The target is a protein from Chamaesiphon, annotated as the cytotoxic translational repressor of a toxin-antitoxin stability system. The binding site spans strands and neighbouring loops, with a hydrophobic patch among polar and charged groups.

Target sequence: MQDRIPPIKIYESTSYKKELRKLNKRYRSIERDIKPLIEQLEAGETPGDRIVGNEYPVYKVRVPNSDTRKGKSSGYRVIYYMITLEAVLLTTIYAKSDRGNISNKEVEDIIGEYELEIDDLRENLSERETETIGTDSENIDTLS

The binder is a nanobody (VHH) of 112 residues, with this starting sequence: EVQLVESGGGLVQAGGSLRLSCVASGITSDLYFAAWYRQPPGNERDWVATILGDETKYADSVKGRFTVSRDNAKNTLYLQMNSLEPEDTATYYCWDQNRKIWGQGTLVTVSS

Residues are numbered sequentially along each chain, not by an antibody scheme. All structures and binding effects here are model predictions, and experiments might show something different.

In the starting design, binder residues F33, T50, L52, E55 and K57 gather around target L85, and K57 forms a salt bridge with target E86. Framework residues W47 and S61 meet the target's N-terminal segment, while CDR3 reaches target T46, R50 and Y59. Each variant is compared with the reference, meaning the best design so far, which at first is the starting design.

With F33R, binding is expected to fall far below that of the reference. F33, in the binder's CDR1, rests against target T46, M82 and L85, whereas the arginine variant cannot be placed reliably on the target. A charged group is probably costly to bury against this largely nonpolar surface.

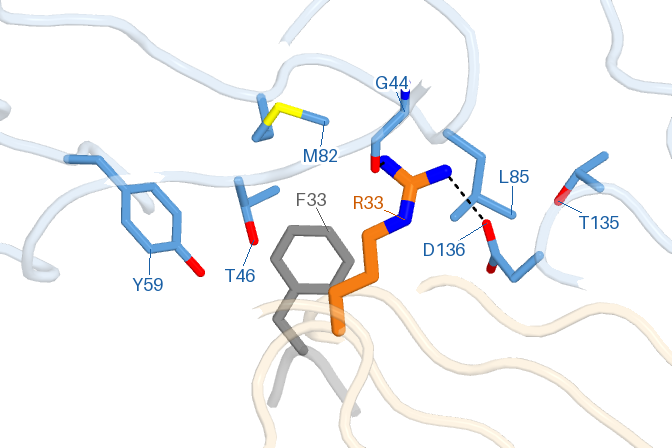
F33R near target G44, T46, Y59, M82 and L85, with the old side chain in gray, the new one in orange and target residues in blue. Only one of the repeated predictions is pictured each time, with dashes for its possible hydrogen bonds; some don't hold up in repeat predictions, and the text doesn't count them.

With N98G in place, the binder is predicted to hold the target about as tightly as before. N98, in CDR3, lies against target R50 and hydrogen bonds to target Y59, while glycine only grazes them. The asparagine's contacts therefore seem to add little net benefit. The reference stays as it is.

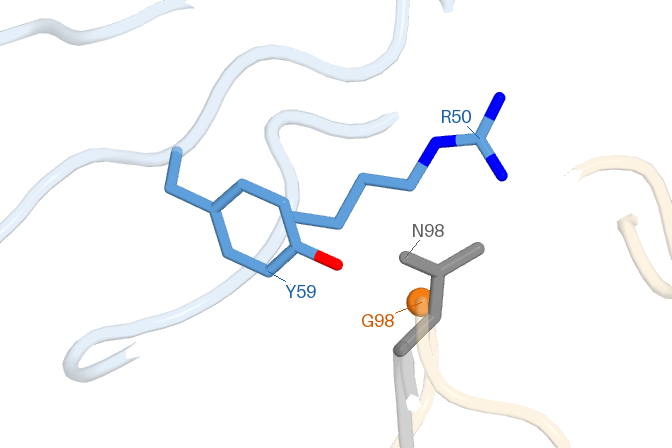
N98G beside target R50 and Y59.

N98W renders the modelled binder neither appreciably more nor less sticky. Tryptophan keeps a hydrogen bond to target Y59 and spreads across target R50, P57 and Y59, but binder R99 now sits close to target R50. Repulsion between these positive charges may offset the added packing, and the substitution is not kept.

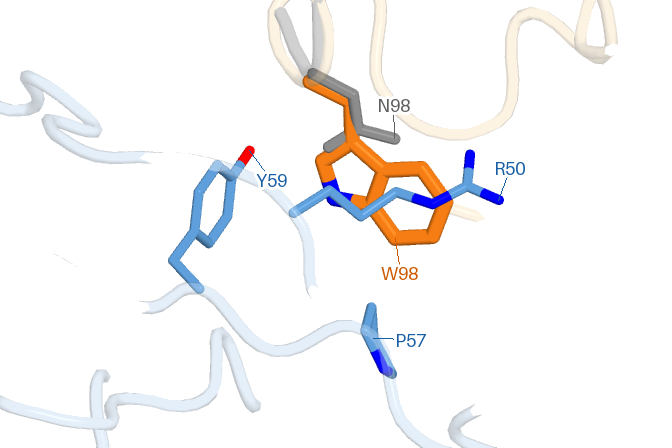
N98W with target R50, P57 and Y59.

For T56L, the predicted verdict is a severely impaired binder. T56, in CDR2, only brushes target L85 and E129, yet the leucine variant has no dependable binding mode. Such slight contacts do not explain so large a loss.

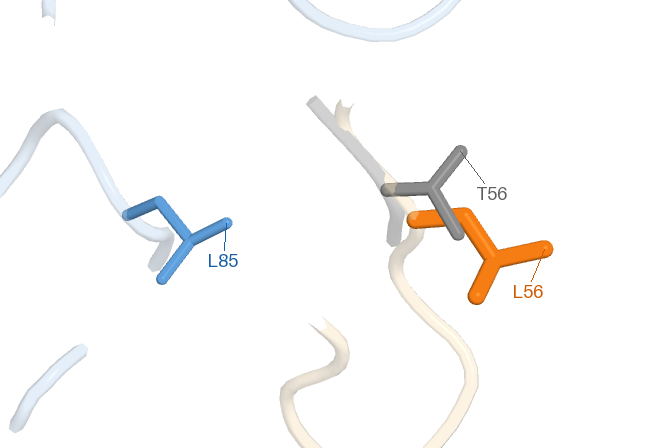
T56L next to target L85.

F33N is computed to be strongly destabilizing for binding. The phenyl ring that covers target T46, M82 and L85 gives way to a small polar amide, and the binder's position becomes uncertain. Asparagine probably offers too little nonpolar surface for this patch.

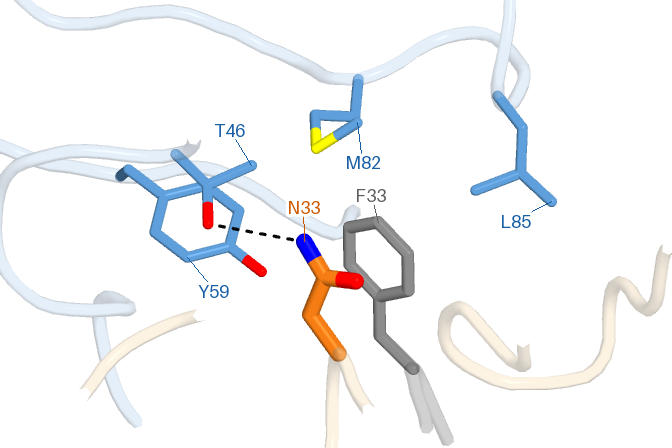
F33N among target T46, Y59, M82 and L85.

The F33A variant shows greatly reduced predicted binding, with no well-defined complex. Alanine removes the ring from target T46, M82 and L85 without introducing a polar group. This suggests that the ring's packing matters in itself, and that being nonpolar is not enough.

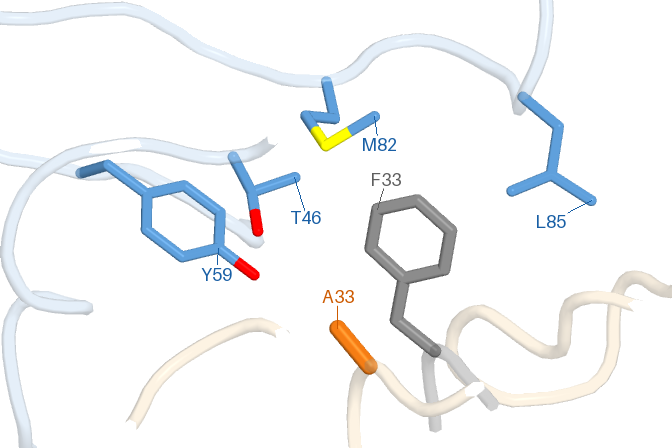
F33A with target T46, Y59, M82 and L85.

Once N98D is introduced, binding is expected to increase relative to the reference. Aspartate is close to asparagine in shape and preserves both the packing against target R50 and the hydrogen bond to target Y59. Its negative charge adds a salt bridge with that arginine, the likely source of the gain. The N98D variant becomes the reference.

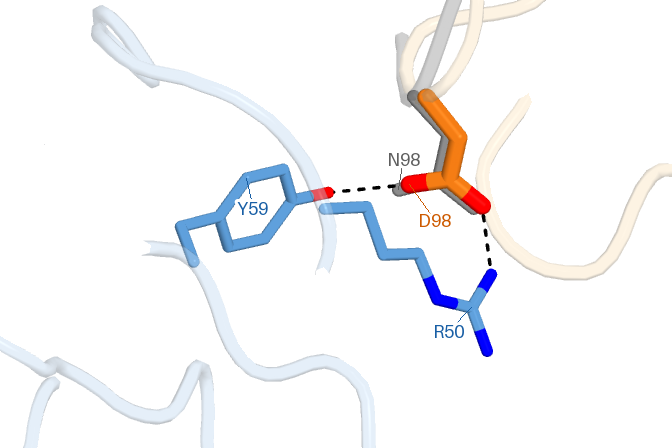
N98D beside target R50 and Y59.

With L52Q in place, the binder is predicted to hold the target far more loosely. L52, in CDR2, fits against target P57, T84 and L85, but no trustworthy arrangement emerges with glutamine. The two side chains are of broadly similar size, so the likely problem is a polar amide on a surface suited to hydrocarbon.

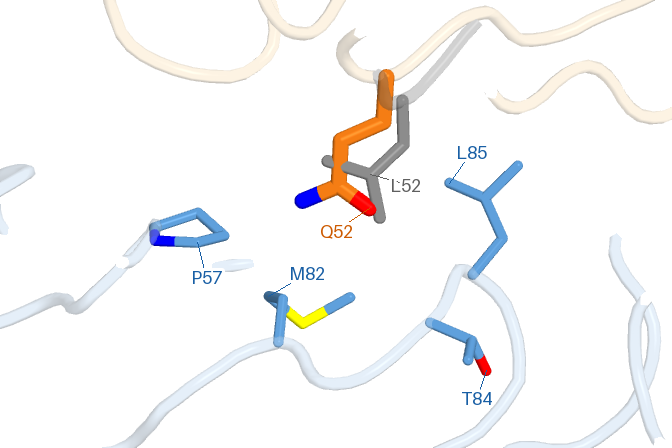
L52Q among target P57, M82, T84 and L85.

D98Q makes the modelled binder much less sticky. It removes the carboxylate that pairs with target R50 and hydrogen bonds to target Y59, and the complex is no longer placed with confidence. Lost charge is probably only part of the reason, since neutral asparagine, glycine and tryptophan all allow a defined complex. The contacts leave glutamine's particular difficulty unexplained.

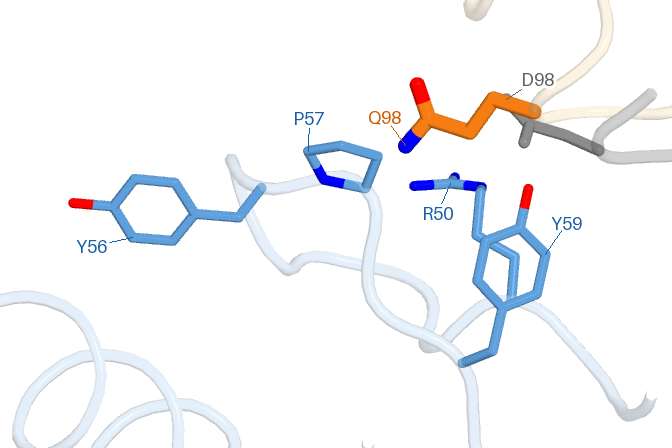
D98Q with target R50, Y56, P57 and Y59.

For K100R, the prediction is an impaired binder. K100, in CDR3, hydrogen bonds to the backbone of target T46. Arginine keeps that bond and adds one to the backbone of target G48, while binder L52 gains contact with target M82. These additions do not account for the decline, and they show that a longer set of contacts need not mean a better design. Lysine stays.

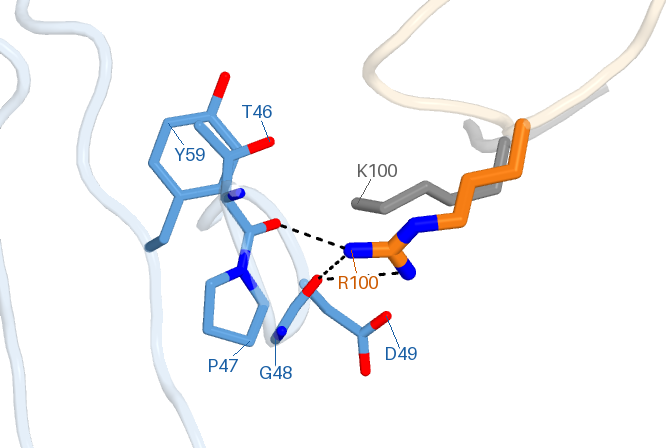
K100R near target T46, P47, G48, D49 and Y59.

F33W is computed to destabilize binding severely. Tryptophan is aromatic, like the phenylalanine that sits on target T46, M82 and L85, yet the variant finds no convincing fit. Its larger double ring may exceed the space available.

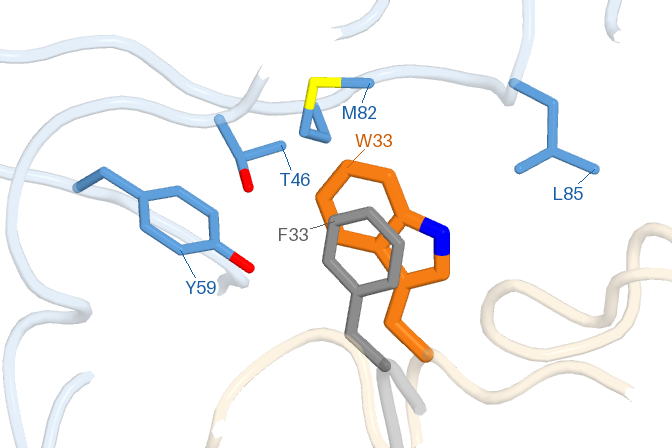
F33W among target T46, Y59, M82 and L85.

The T50R variant shows greatly improved predicted binding. Threonine at this CDR2 position touches only target L85. Arginine retains that contact, extends to target I5 and hydrogen bonds to the backbone of target G44, so its long aliphatic stem and polar tip both appear useful. Elsewhere, binder W47 gains a backbone-to-backbone hydrogen bond with target D3, and binder Q97 bonds to the backbone of target G44, while binder Y32 leaves target P57. The benefit may come partly from this wider adjustment. T50R+N98D becomes the reference.

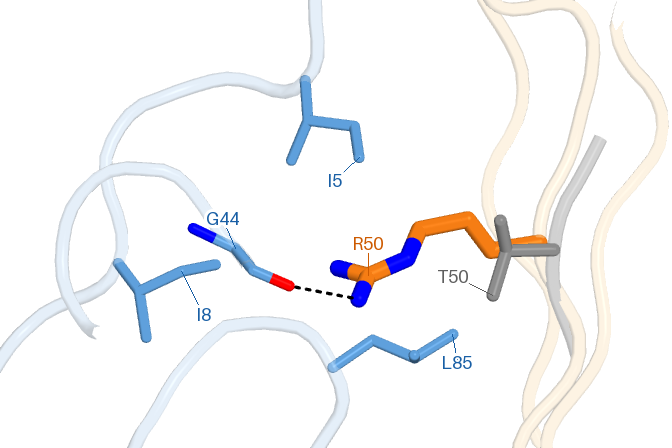
T50R with target I5, I8, G44 and L85.

Once K57Y is introduced, binding is expected to drop far below that of the reference. K57, in CDR2, lies along target L85 and E86 and forms a salt bridge with the glutamate. With tyrosine, the binder has no reliable placement, plausibly because a rigid neutral ring cannot stand in for a flexible, positively charged chain.

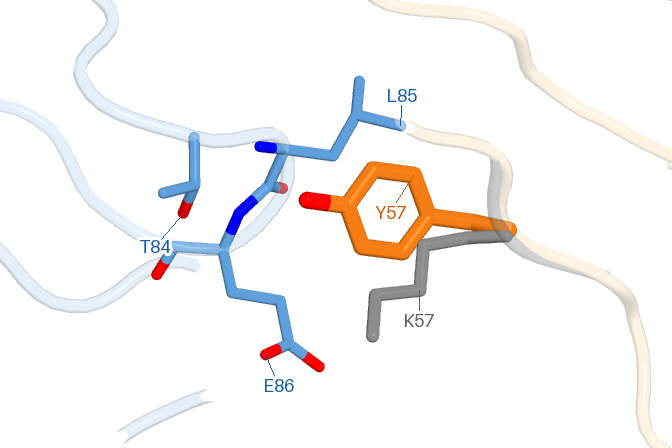
K57Y laid onto the earlier design's pose, with target T84, L85 and E86.

With F33Y in place, the binder is predicted to bind far more loosely. Tyrosine still covers target M82 and L85 but loses T46. Binder Y32 regains target P57, yet binder D46 loses a hydrogen bond to target Q2, and binder W47 loses both its backbone bond to target D3 and its packing on R4. The added hydroxyl seems enough to shift the binder and loosen its hold on the target's N-terminal segment.

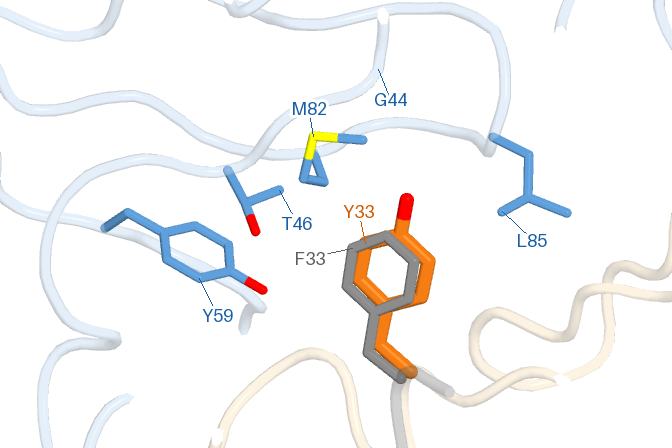
F33Y near target G44, T46, Y59, M82 and L85.

E55N leaves the modelled binder less sticky toward the target. E55, in CDR2, rests on target T84 and L85 and hydrogen bonds to the L85 backbone. Asparagine keeps only the packing against L85, probably because it is too short to make the other contacts.

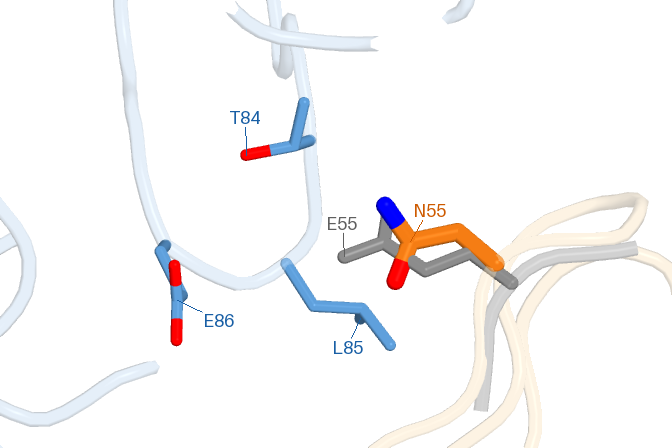
E55N beside target T84, L85 and E86.

For R50H in the binder, the predicted verdict is impaired binding. Histidine still touches target I5 and L85 but lacks the hydrogen bond to the backbone of target G44. The backbone bond between binder W47 and target D3 also disappears, and binder Y32 returns to target P57. This partial return to the arrangement seen with threonine suggests that arginine's reach to the backbone matters beyond its packing.

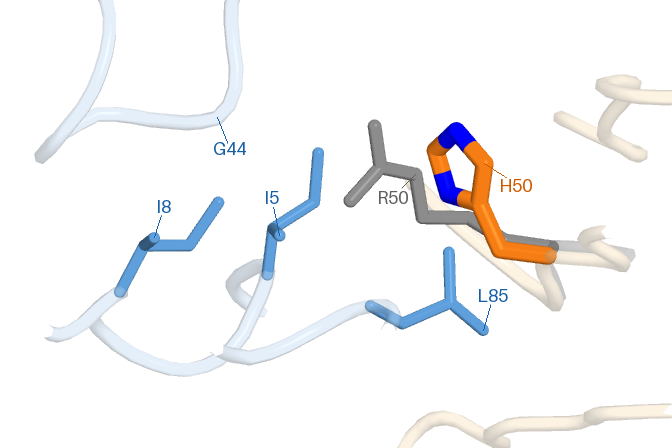
Binder substitution R50H with target I5, I8, G44 and L85.

A59K is computed to be destabilizing for binding. A59, in CDR2, sits against target D3, and lysine keeps this contact while adding a hydrogen bond to the D3 backbone. However, binder F33 loses contact with target T46, binder D46 loses its bond to target Q2, and binder W47 loses its backbone bond to D3. Accommodating the longer side chain appears to cost more than the new bond returns.

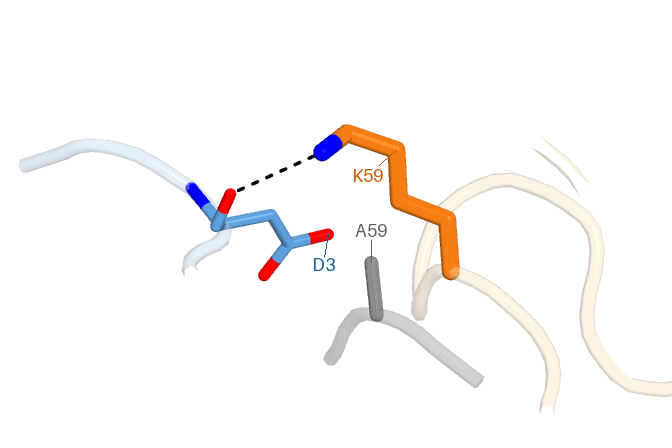
A59K next to target D3.

The best design overall is T50R+N98D, which is predicted to bind far better than the starting design and has a confidently modelled interface.

Final sequence: EVQLVESGGGLVQAGGSLRLSCVASGITSDLYFAAWYRQPPGNERDWVARILGDETKYADSVKGRFTVSRDNAKNTLYLQMNSLEPEDTATYYCWDQDRKIWGQGTLVTVSS

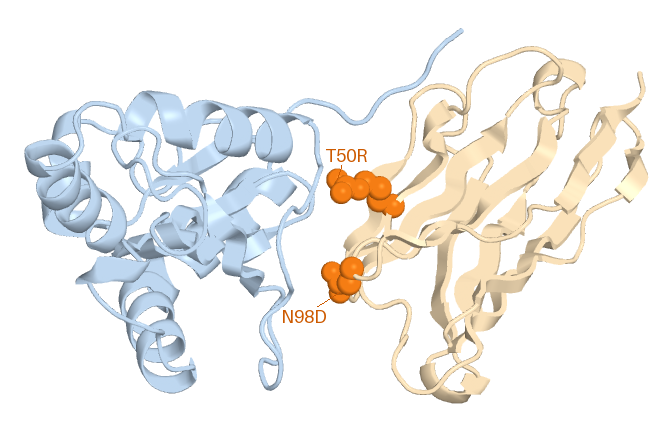
The whole final complex, with the target in pale blue, the binder in pale orange and the side chains introduced by T50R+N98D as orange spheres.

The predictions favor a binder that covers the target's hydrophobic patch around M82, L85 and P57 with closely fitting nonpolar side chains: phenylalanine at binder position 33 and leucine at 52. Position 33 is especially demanding, since smaller, polar, charged and even other aromatic replacements all fare far worse.

Around that patch, they favor polar side chains of the right charge and reach. Arginine at binder position 50 lies across target I5 and L85 and bonds to the backbone of G44. Aspartate at 98 pairs with target R50, lysine at 57 pairs with target E86, and glutamate at 55 reaches the backbone of target L85. Threonine at 56 and lysine at 100 are preferred to the replacements tried, for reasons the contacts do not reveal.

The changes to avoid, on these predictions, are those that bring polarity onto the hydrophobic patch, remove either salt bridge, or enlarge a residue such as binder A59 at the expense of the framework's hold on the target's N-terminal segment. An added contact is best judged together with what it does to the rest of the interface.